The target is an XRE family transcriptional regulator from Paenibacillaceae, possibly a single domain of it: MKVTIKAARVNSGMKSKDVAKALGLSANGYCRKENGHNKFYIDEIAQLSRMFKVPFENFFEAECLYKTQ

The starting design is a minibinder of 89 residues: SARRRASQERQAQYVRLIIEAVKLQEAGGKPVYPDISDPEDLQVIIDSFERFKRRNPGDDPYFDRLLRMARILKARAIVRNAARAALSQ

Modelled complex:
């Protein structure tokens, strides 16, 4: 199963605004990153791993993440 | 910018290599040190791991191992680049 940040958040039951606040991002800034318009920094991904209880390595798997058309 | 996107993609690839190296070491195999020649990219990764650890104080053996590997790889890159530069003279 591919692990996206959006899927991990939804599975954890956390709302995007609460995650944005935890990362120190605006709500719009977080949404742009979660939807693939901007990239998360490595430390942000590490924090999301802790918050969503998803192993850090799962966000760096080769088949993971955003696909561009 | 295209330069920033390429840099971020390269750094993500290096993080994947660091993760794999740590996994192999934890499995009891011989140490594996990926051939990463970019100490500046490794420093960005080191800074990110250090920033995360500062925000999350406490014992985290996994991130301790990732950070240690990144530091070893940076030291190796610096030595290798210096040796390469000496051979080019």
């Amino acid at each position: 199963m591919k692990v996206t940040i959006k899927a991990a958040r939804v599975n954890s039951g956390m709302k995007s605004k609460d995650v944005a606040k935890a990362l120190g991002l605006s709500a719009n800034g977080y949404c742009r990153k979660e939807n693939g318009h901007n990239k998360f920094y490595i430390d942000e991904i590490a924090q999301l791993s802790r918050m969503f209880k998803v192993p850090f390595e799962n966000f760096f798997e080769a088949e993971c993440l955003y696909k561009t058309q | 910018s295209a330069r920033r996107r390429a840099s971020q993609e390269r750094q993500a690839q290096y993080v994947r290599l660091i993760i794999e190296a740590v996994k192999l070491q934890e499995a009891g195999g011989k140490p594996v040190y990926p051939d990463i020649s970019d100490p500046e990219d490794l420093q960005v990764i080191i800074d990110s791991f250090e920033r995360f650890k500062r925000r999350n104080p406490g014992d985290d053996p996994y991130f301790d191992r990732l950070l240690r590997m990144a530091r070893i790889l940076k030291a190796r890159a610096i030595v290798r680049n210096a040796a390469r530069a000496a051979l080019s003279q």

The site centres on a hydrophobic patch formed by target Ile42, Ala46, Phe56 and Phe60, bordered by the polar side chains of Lys39, Asp43, Gln47, Arg50 and Glu57. Three binder helices contribute contacts. All structures and outcomes here are computational predictions, not laboratory measurements. Each candidate is built on and compared with the reference, the best design so far, which is initially the starting design.

## Candidate 1

R16L/N56T replaces Arg16 in helix 1, which rests on target Phe60, and loop residue Asn56, which hydrogen-bonds to target Gln47 and Arg50. The pair is predicted to destabilize the complex greatly. Leu16 still meets Phe60, but binder Ile19 no longer does, and Thr56 loses the hydrogen bonds. Threonine may be too short to reach, although either mutation could be responsible.

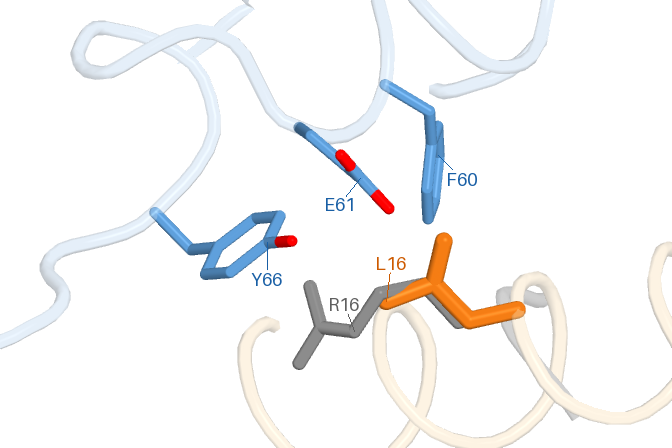
R16L beside target Phe60, Glu61 and Tyr66, with the old side chain gray, the new one orange and target residues blue. These views use one predicted model apiece and draw its polar contacts as dashes; the text follows the consensus of the predictions, so the two can differ.

## Candidate 2

I45T/F52L alters helix 2, where Ile45 grazes target Ile42 and Phe52 lies against target Ala46 and Gln47. In silico, this looks like a major downgrade. The binder cannot be placed reliably, so its contacts are unknown. Both mutations remove nonpolar surface, which may loosen the helix's fit.

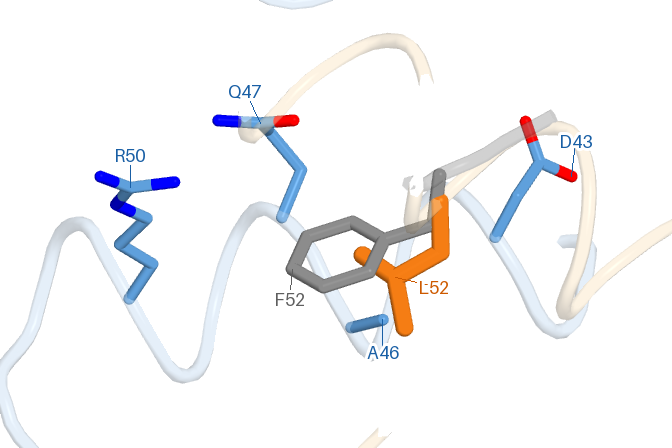
F52L overlaid on the reference pose, near target Asp43, Ala46, Gln47 and Arg50.

## Candidate 3

F49I/L66I changes Phe49 in helix 2, which contacts target Ile42 and Phe56, and Leu66 in helix 3, which also meets Phe56. The binder is expected to bind like the reference, which is kept. Ile49 only brushes its partners and Ile66 has no lasting contact, suggesting some slack in this packing.

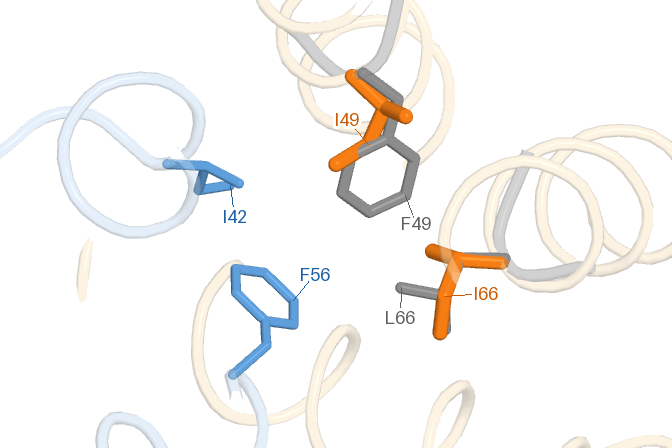
F49I/L66I beside target Ile42 and Phe56.

## Candidate 4

K23R/S48K replaces Lys23 in helix 1, salt-bridged to target Glu57, and Ser48 in helix 2, seated against target Ile42. Predicted affinity turns out far lower, and no dependable binding mode emerges. Arginine preserves the charge at position 23, so crowding by the long Lys48 is the likelier cause, though it is not tested alone.

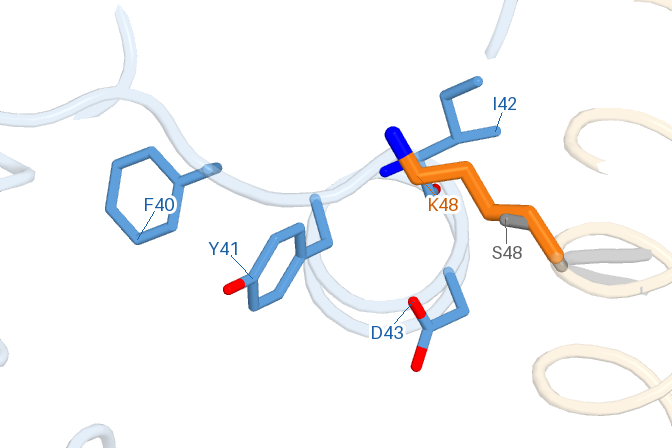
S48K overlaid on the reference pose, near target Tyr41, Ile42 and Asp43.

## Candidate 5

F52M/R55K affects helix 2, where Phe52 covers target Ala46 and Gln47 and Arg55 hydrogen-bonds to the backbone of target Ala22. The modelled complex is strongly destabilized, leaving the binder's position uncertain. Losing the flat aromatic ring, the hydrogen-bonding guanidinium group or both could account for this.

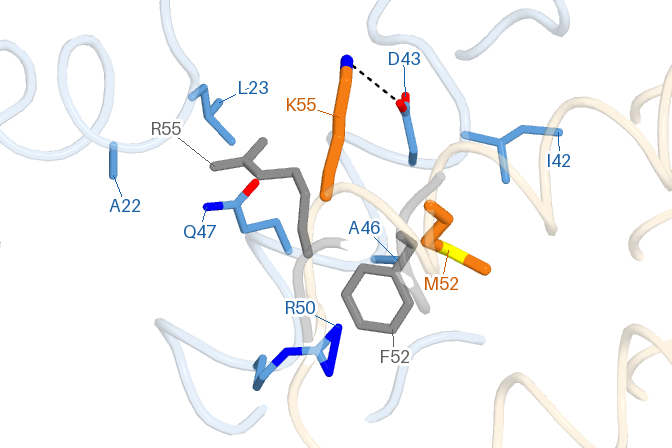
F52M/R55K with target Ala22, Ala46, Gln47 and Arg50.

## Candidate 6

R16Q/F52A exchanges Arg16, next to target Phe60, and Phe52, next to target Ala46 and Gln47. Computationally, it appears to be a severe downgrade, without a trustworthy pose. Alanine probably leaves a gap where the ring sat. Leucine, methionine and alanine at position 52 all accompany large losses, but each comes with a second mutation.

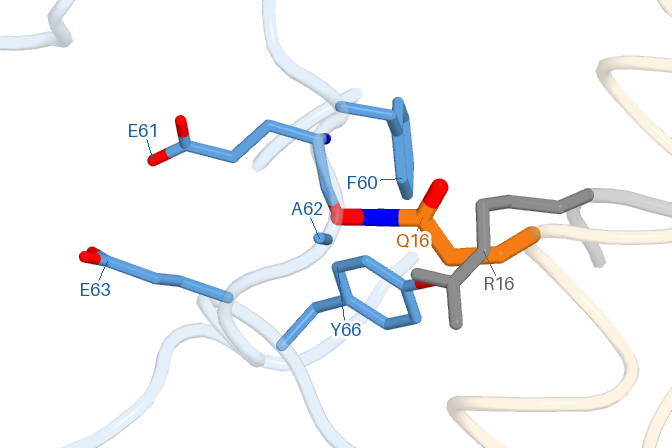
R16Q near target Phe60, Glu61 and Glu63.

## Candidate 7

V15K/R16V changes neighbours in helix 1: Val15 nestles among target Ile42, Phe56 and Phe60, and Arg16 leans on Phe60. The binder is predicted to bind far worse than the reference and finds no clear orientation. Burying lysine's charge among hydrophobic side chains is a plausible cause.

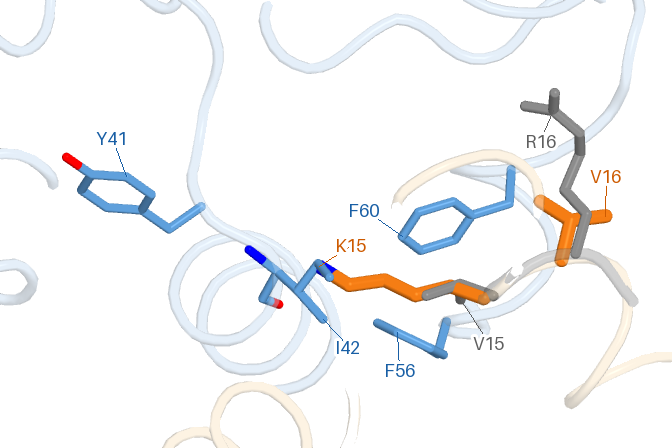
V15K/R16V overlaid on the reference pose, with target Ile42, Phe56 and Phe60.

## Candidate 8

E9D/Q13R replaces Glu9 and Gln13 in helix 1, neither of which touches the target consistently. Computed affinity turns out higher, and this candidate becomes the reference. Asp9 forms a salt bridge with target Lys39, while Arg13 finds no regular partner. The shorter acid may position its carboxylate better, although a contribution from Arg13 cannot be excluded.

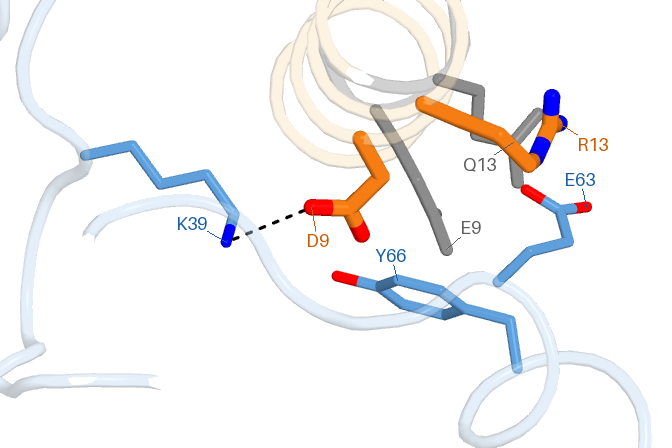
E9D/Q13R with target Lys39, Glu63 and Tyr66.

## Candidate 9

V15E/R55K alters Val15, which contacts target Ile42, Phe56 and Phe60, and Arg55, which bonds to the backbone of target Ala22. The mutations are predicted to destabilize the complex severely, and no reliable arrangement is found. Together with candidate 7, this suggests that the hydrophobic patch accepts neither charge at position 15.

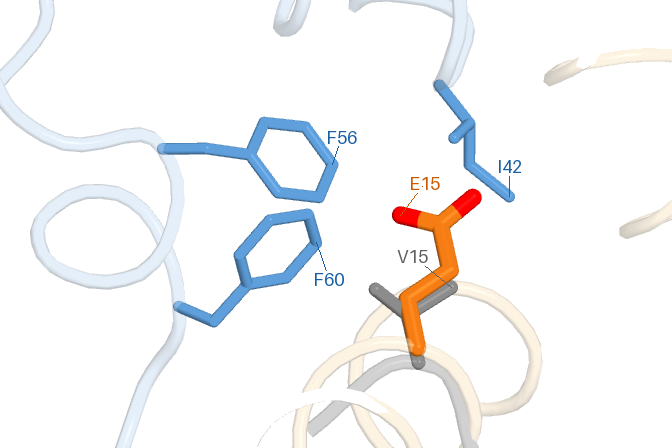
V15E overlaid on the reference pose, among target Ile42, Phe56 and Phe60.

## Candidate 10

R16L/I19M modifies helix 1. In the current reference, Arg16 contacts target Phe60, hydrogen-bonds to the Glu61 backbone and forms a salt bridge with Glu63, while Ile19 meets target Phe56, Glu57 and Phe60. In silico, the result looks like a large downgrade.

Leu16 touches target Phe60 and Glu61 without polar bonds, and Met19 retains only Glu57. Binder Phe52 gains target Arg50, but binder Tyr62 loses target Phe56. Poorer coverage of the target's aromatic rings may underlie the decline.

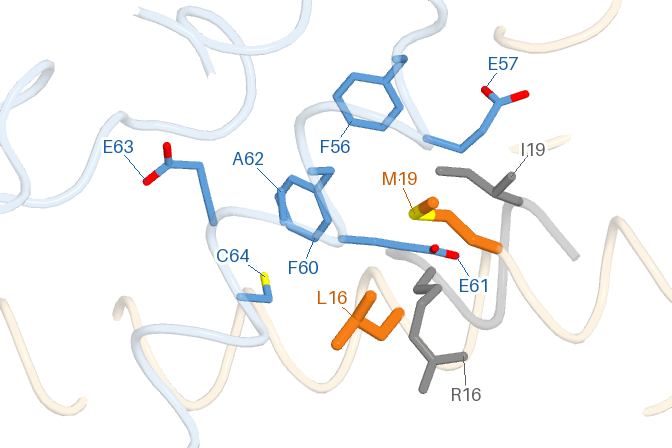
R16L/I19M with target Phe56, Glu57, Phe60, Glu61 and Glu63.

## Candidate 11

R13W/V15A replaces Arg13, which lacks a stable target partner, and Val15, which spans target Ile42, Phe56 and Phe60. The binder is expected to bind much worse than the reference. Trp13 remains unengaged and Ala15 reaches only Phe60, so an underfilled hydrophobic patch is the likely explanation.

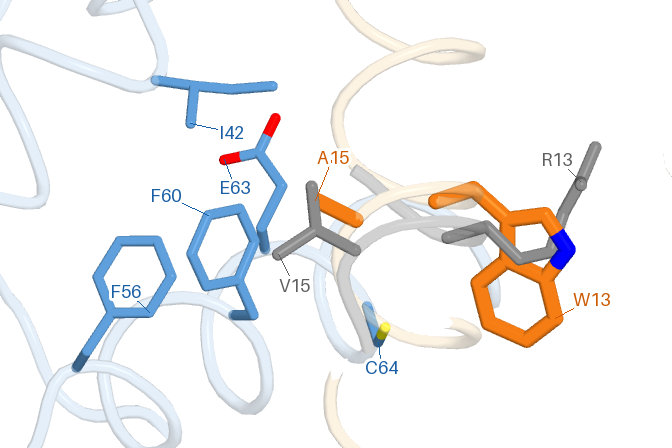
R13W/V15A with target Ile42, Phe56, Phe60 and Glu63.

## Candidate 12

R16G/I36L removes the Arg16 side chain, which engages target Phe60, Glu61 and Glu63, and changes loop residue Ile36, which has no persistent target contact. The pair stabilizes the modelled complex, and the candidate becomes the reference.

Gly16 only skims target Glu61 and Glu63, but binder Leu17 now meets Glu63, and binder Glu20 and Leu24 meet target Leu65. Removing a bulky side chain may let this target segment settle along helix 1, which the larger replacements would not allow. The role of Leu36 is not isolated.

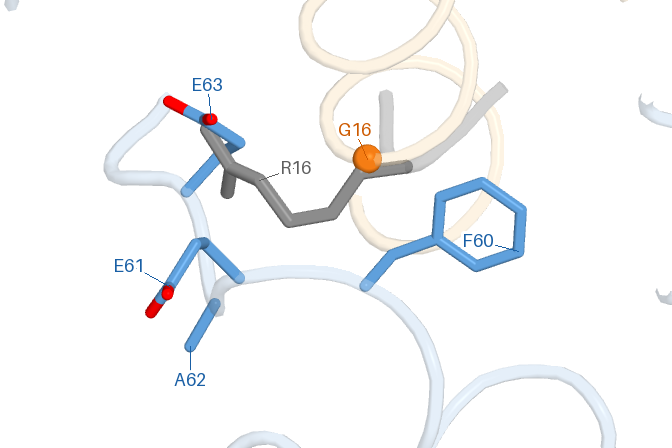
R16G beside target Phe60, Glu61, Ala62 and Glu63.

## Candidate 13

S48G/Y62P replaces Ser48, now against target Ile42 and Asp43, and Tyr62 in helix 3, against target Phe56. By computation, this looks like a downgrade. Gly48 merely grazes Asp43, Pro62 holds no contact, and binder Val15 loses Ile42. Glycine and proline both tend to weaken helices, which may compound the lost packing.

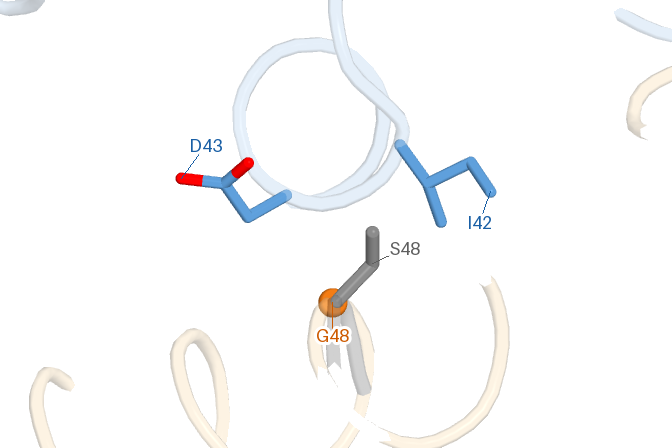
S48G beside target Ile42 and Asp43.

## Candidate 14

D35F/R55K changes loop residue Asp35, which brushes target Thr68, and Arg55, now only lightly touching target Ala22 and Gln47. The binder is predicted to bind like the reference, so neither mutation is kept. Phe35 has no regular partner, and Lys55 skims target Asp43 and Gln47. Both positions appear peripheral in this design.

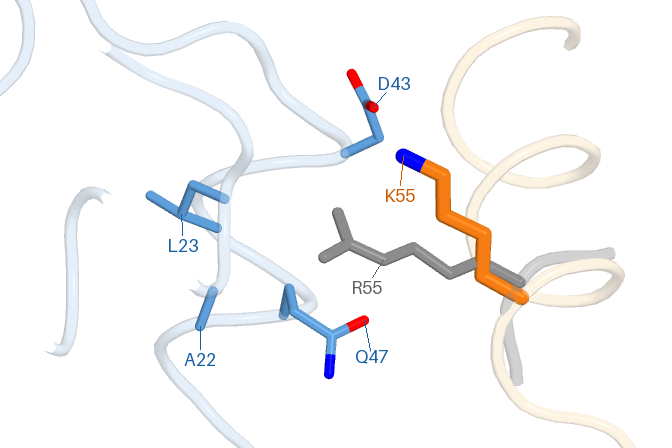
R55K near target Ala22, Asp43 and Gln47.

## Candidate 15

L17F/F63Y enlarges Leu17 in helix 1, which contacts target Glu63 and Leu65, and Phe63 in helix 3, which contacts target Ala46 and Phe56. Predicted affinity is essentially unchanged, and the reference stands. Phe17 keeps only Glu63, Tyr63 keeps both partners, and binder Phe52 gains target Asp43. The small shifts may offset one another.

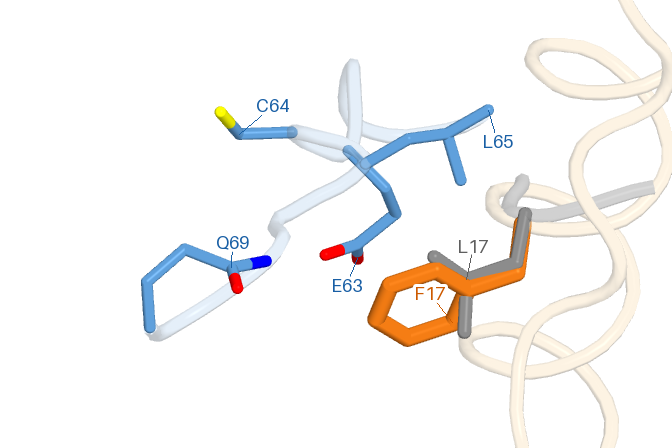
L17F near target Glu63, Cys64 and Leu65.

## Candidate 16

V15L/F63L replaces Val15, amid target Ile42, Phe56 and Phe60, and Phe63, on target Ala46 and Phe56. The computed complex is greatly destabilized, with no well-defined placement of the binder. Leucine preserves hydrophobicity at position 15 but may be too large there, although Leu63 could also contribute.

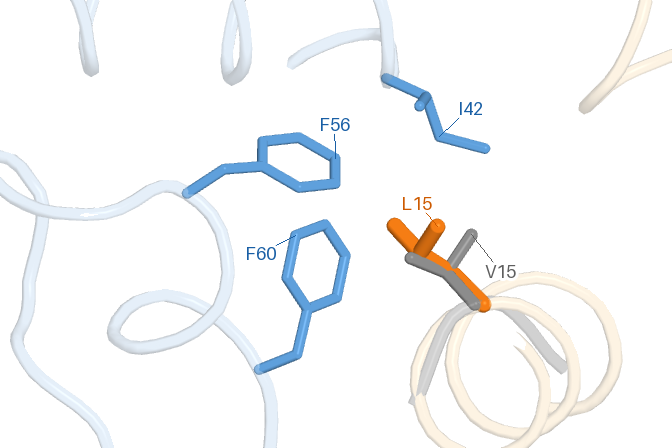
V15L overlaid on the reference pose, among target Ile42, Phe56 and Phe60.

## Candidate 17

D9W/R51Q exchanges Asp9, salt-bridged to target Lys39, and Arg51 in helix 2, salt-bridged to target Asp43. In silico, it appears to be a downgrade. Trp9 makes no lasting contact and Gln51 scarcely reaches Asp43. The lost charge pairing probably explains the result, though the share of each mutation is unknown.

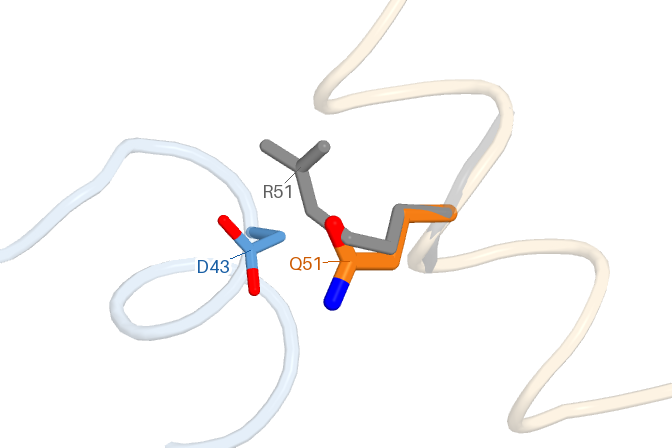
R51Q beside target Asp43.

## Candidate 18

Y62M/F63I changes Tyr62 and Phe63 in helix 3, both against target Phe56, with Phe63 also meeting target Ala46. The binder is expected to bind about as well as the reference, which is retained. Met62 grazes target Glu57, Ile63 keeps Phe56, and binder Lys23 gains contact with Glu57. Aromatic rings seem dispensable at these positions.

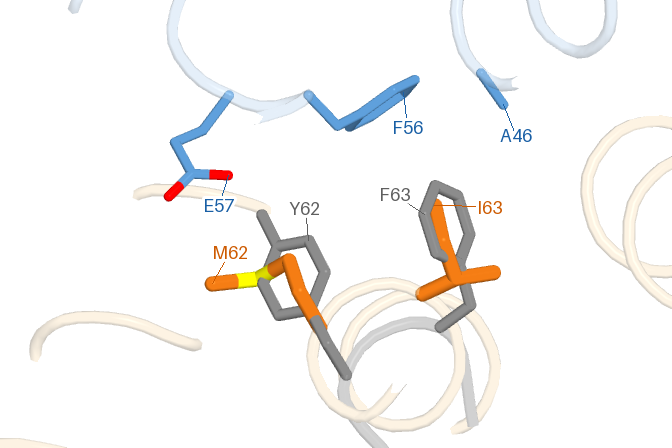
Y62M/F63I with target Ala46, Phe56 and Glu57.

## Candidate 19

D9E/R13Q restores the starting residues in place of Asp9, paired with target Lys39, and Arg13, now brushing target Glu63. Modelled affinity turns out about the same, and the reference stays. Glu9 loses the salt bridge, while Gln13 still brushes Glu63. The contacts do not explain why undoing an earlier gain costs so little.

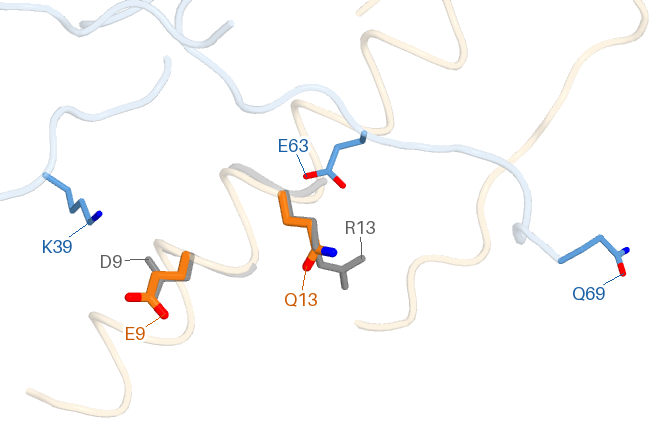
D9E/R13Q with target Lys39, Glu63 and Gln69.

## Design and target preferences

The best design is candidate 12, which carries E9D/Q13R/R16G/I36L and is predicted to bind far better than the starting design, with a confidently modelled interface: SARRRASQDRQARYVGLIIEAVKLQEAGGKPVYPDLSDPEDLQVIIDSFERFKRRNPGDDPYFDRLLRMARILKARAIVRNAARAALSQ

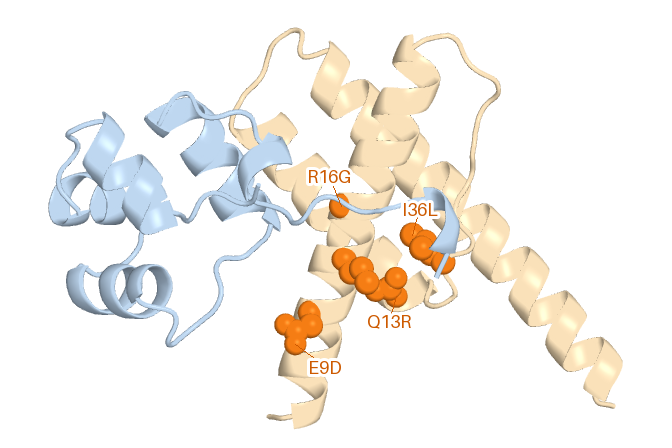
The final complex, with the target pale blue, the binder pale orange and side chains that differ from the start as orange spheres.

Because mutations come in pairs, preferences at single positions are inferences. The predictions favor a closely fitted hydrophobic centre, with binder Val15 and Ile19 on target Phe56 and Phe60, and Val15 also reaching target Ile42. They favor an aromatic binder Phe52 across target Ala46, Gln47 and Arg50, and a small Ser48 beside target Ile42. Glycine at binder position 16, introduced with Leu36, accompanies a wider interface in which binder Leu17, Glu20, Leu24, Val32 and Pro34 surround target Leu65.

At the rim, the predictions favor complementary polar groups: binder Asn56 with target Gln47 and Arg50, binder Arg51 with target Asp43 and, less decisively, binder Asp9 with target Lys39. Binder positions 49, 62, 63 and 66 tolerate some other hydrophobic side chains. The changes to avoid, on these predictions, are charge or altered size at position 15, loss of the ring at 52, a long charged residue at 48, and glycine at 48 combined with proline at 62.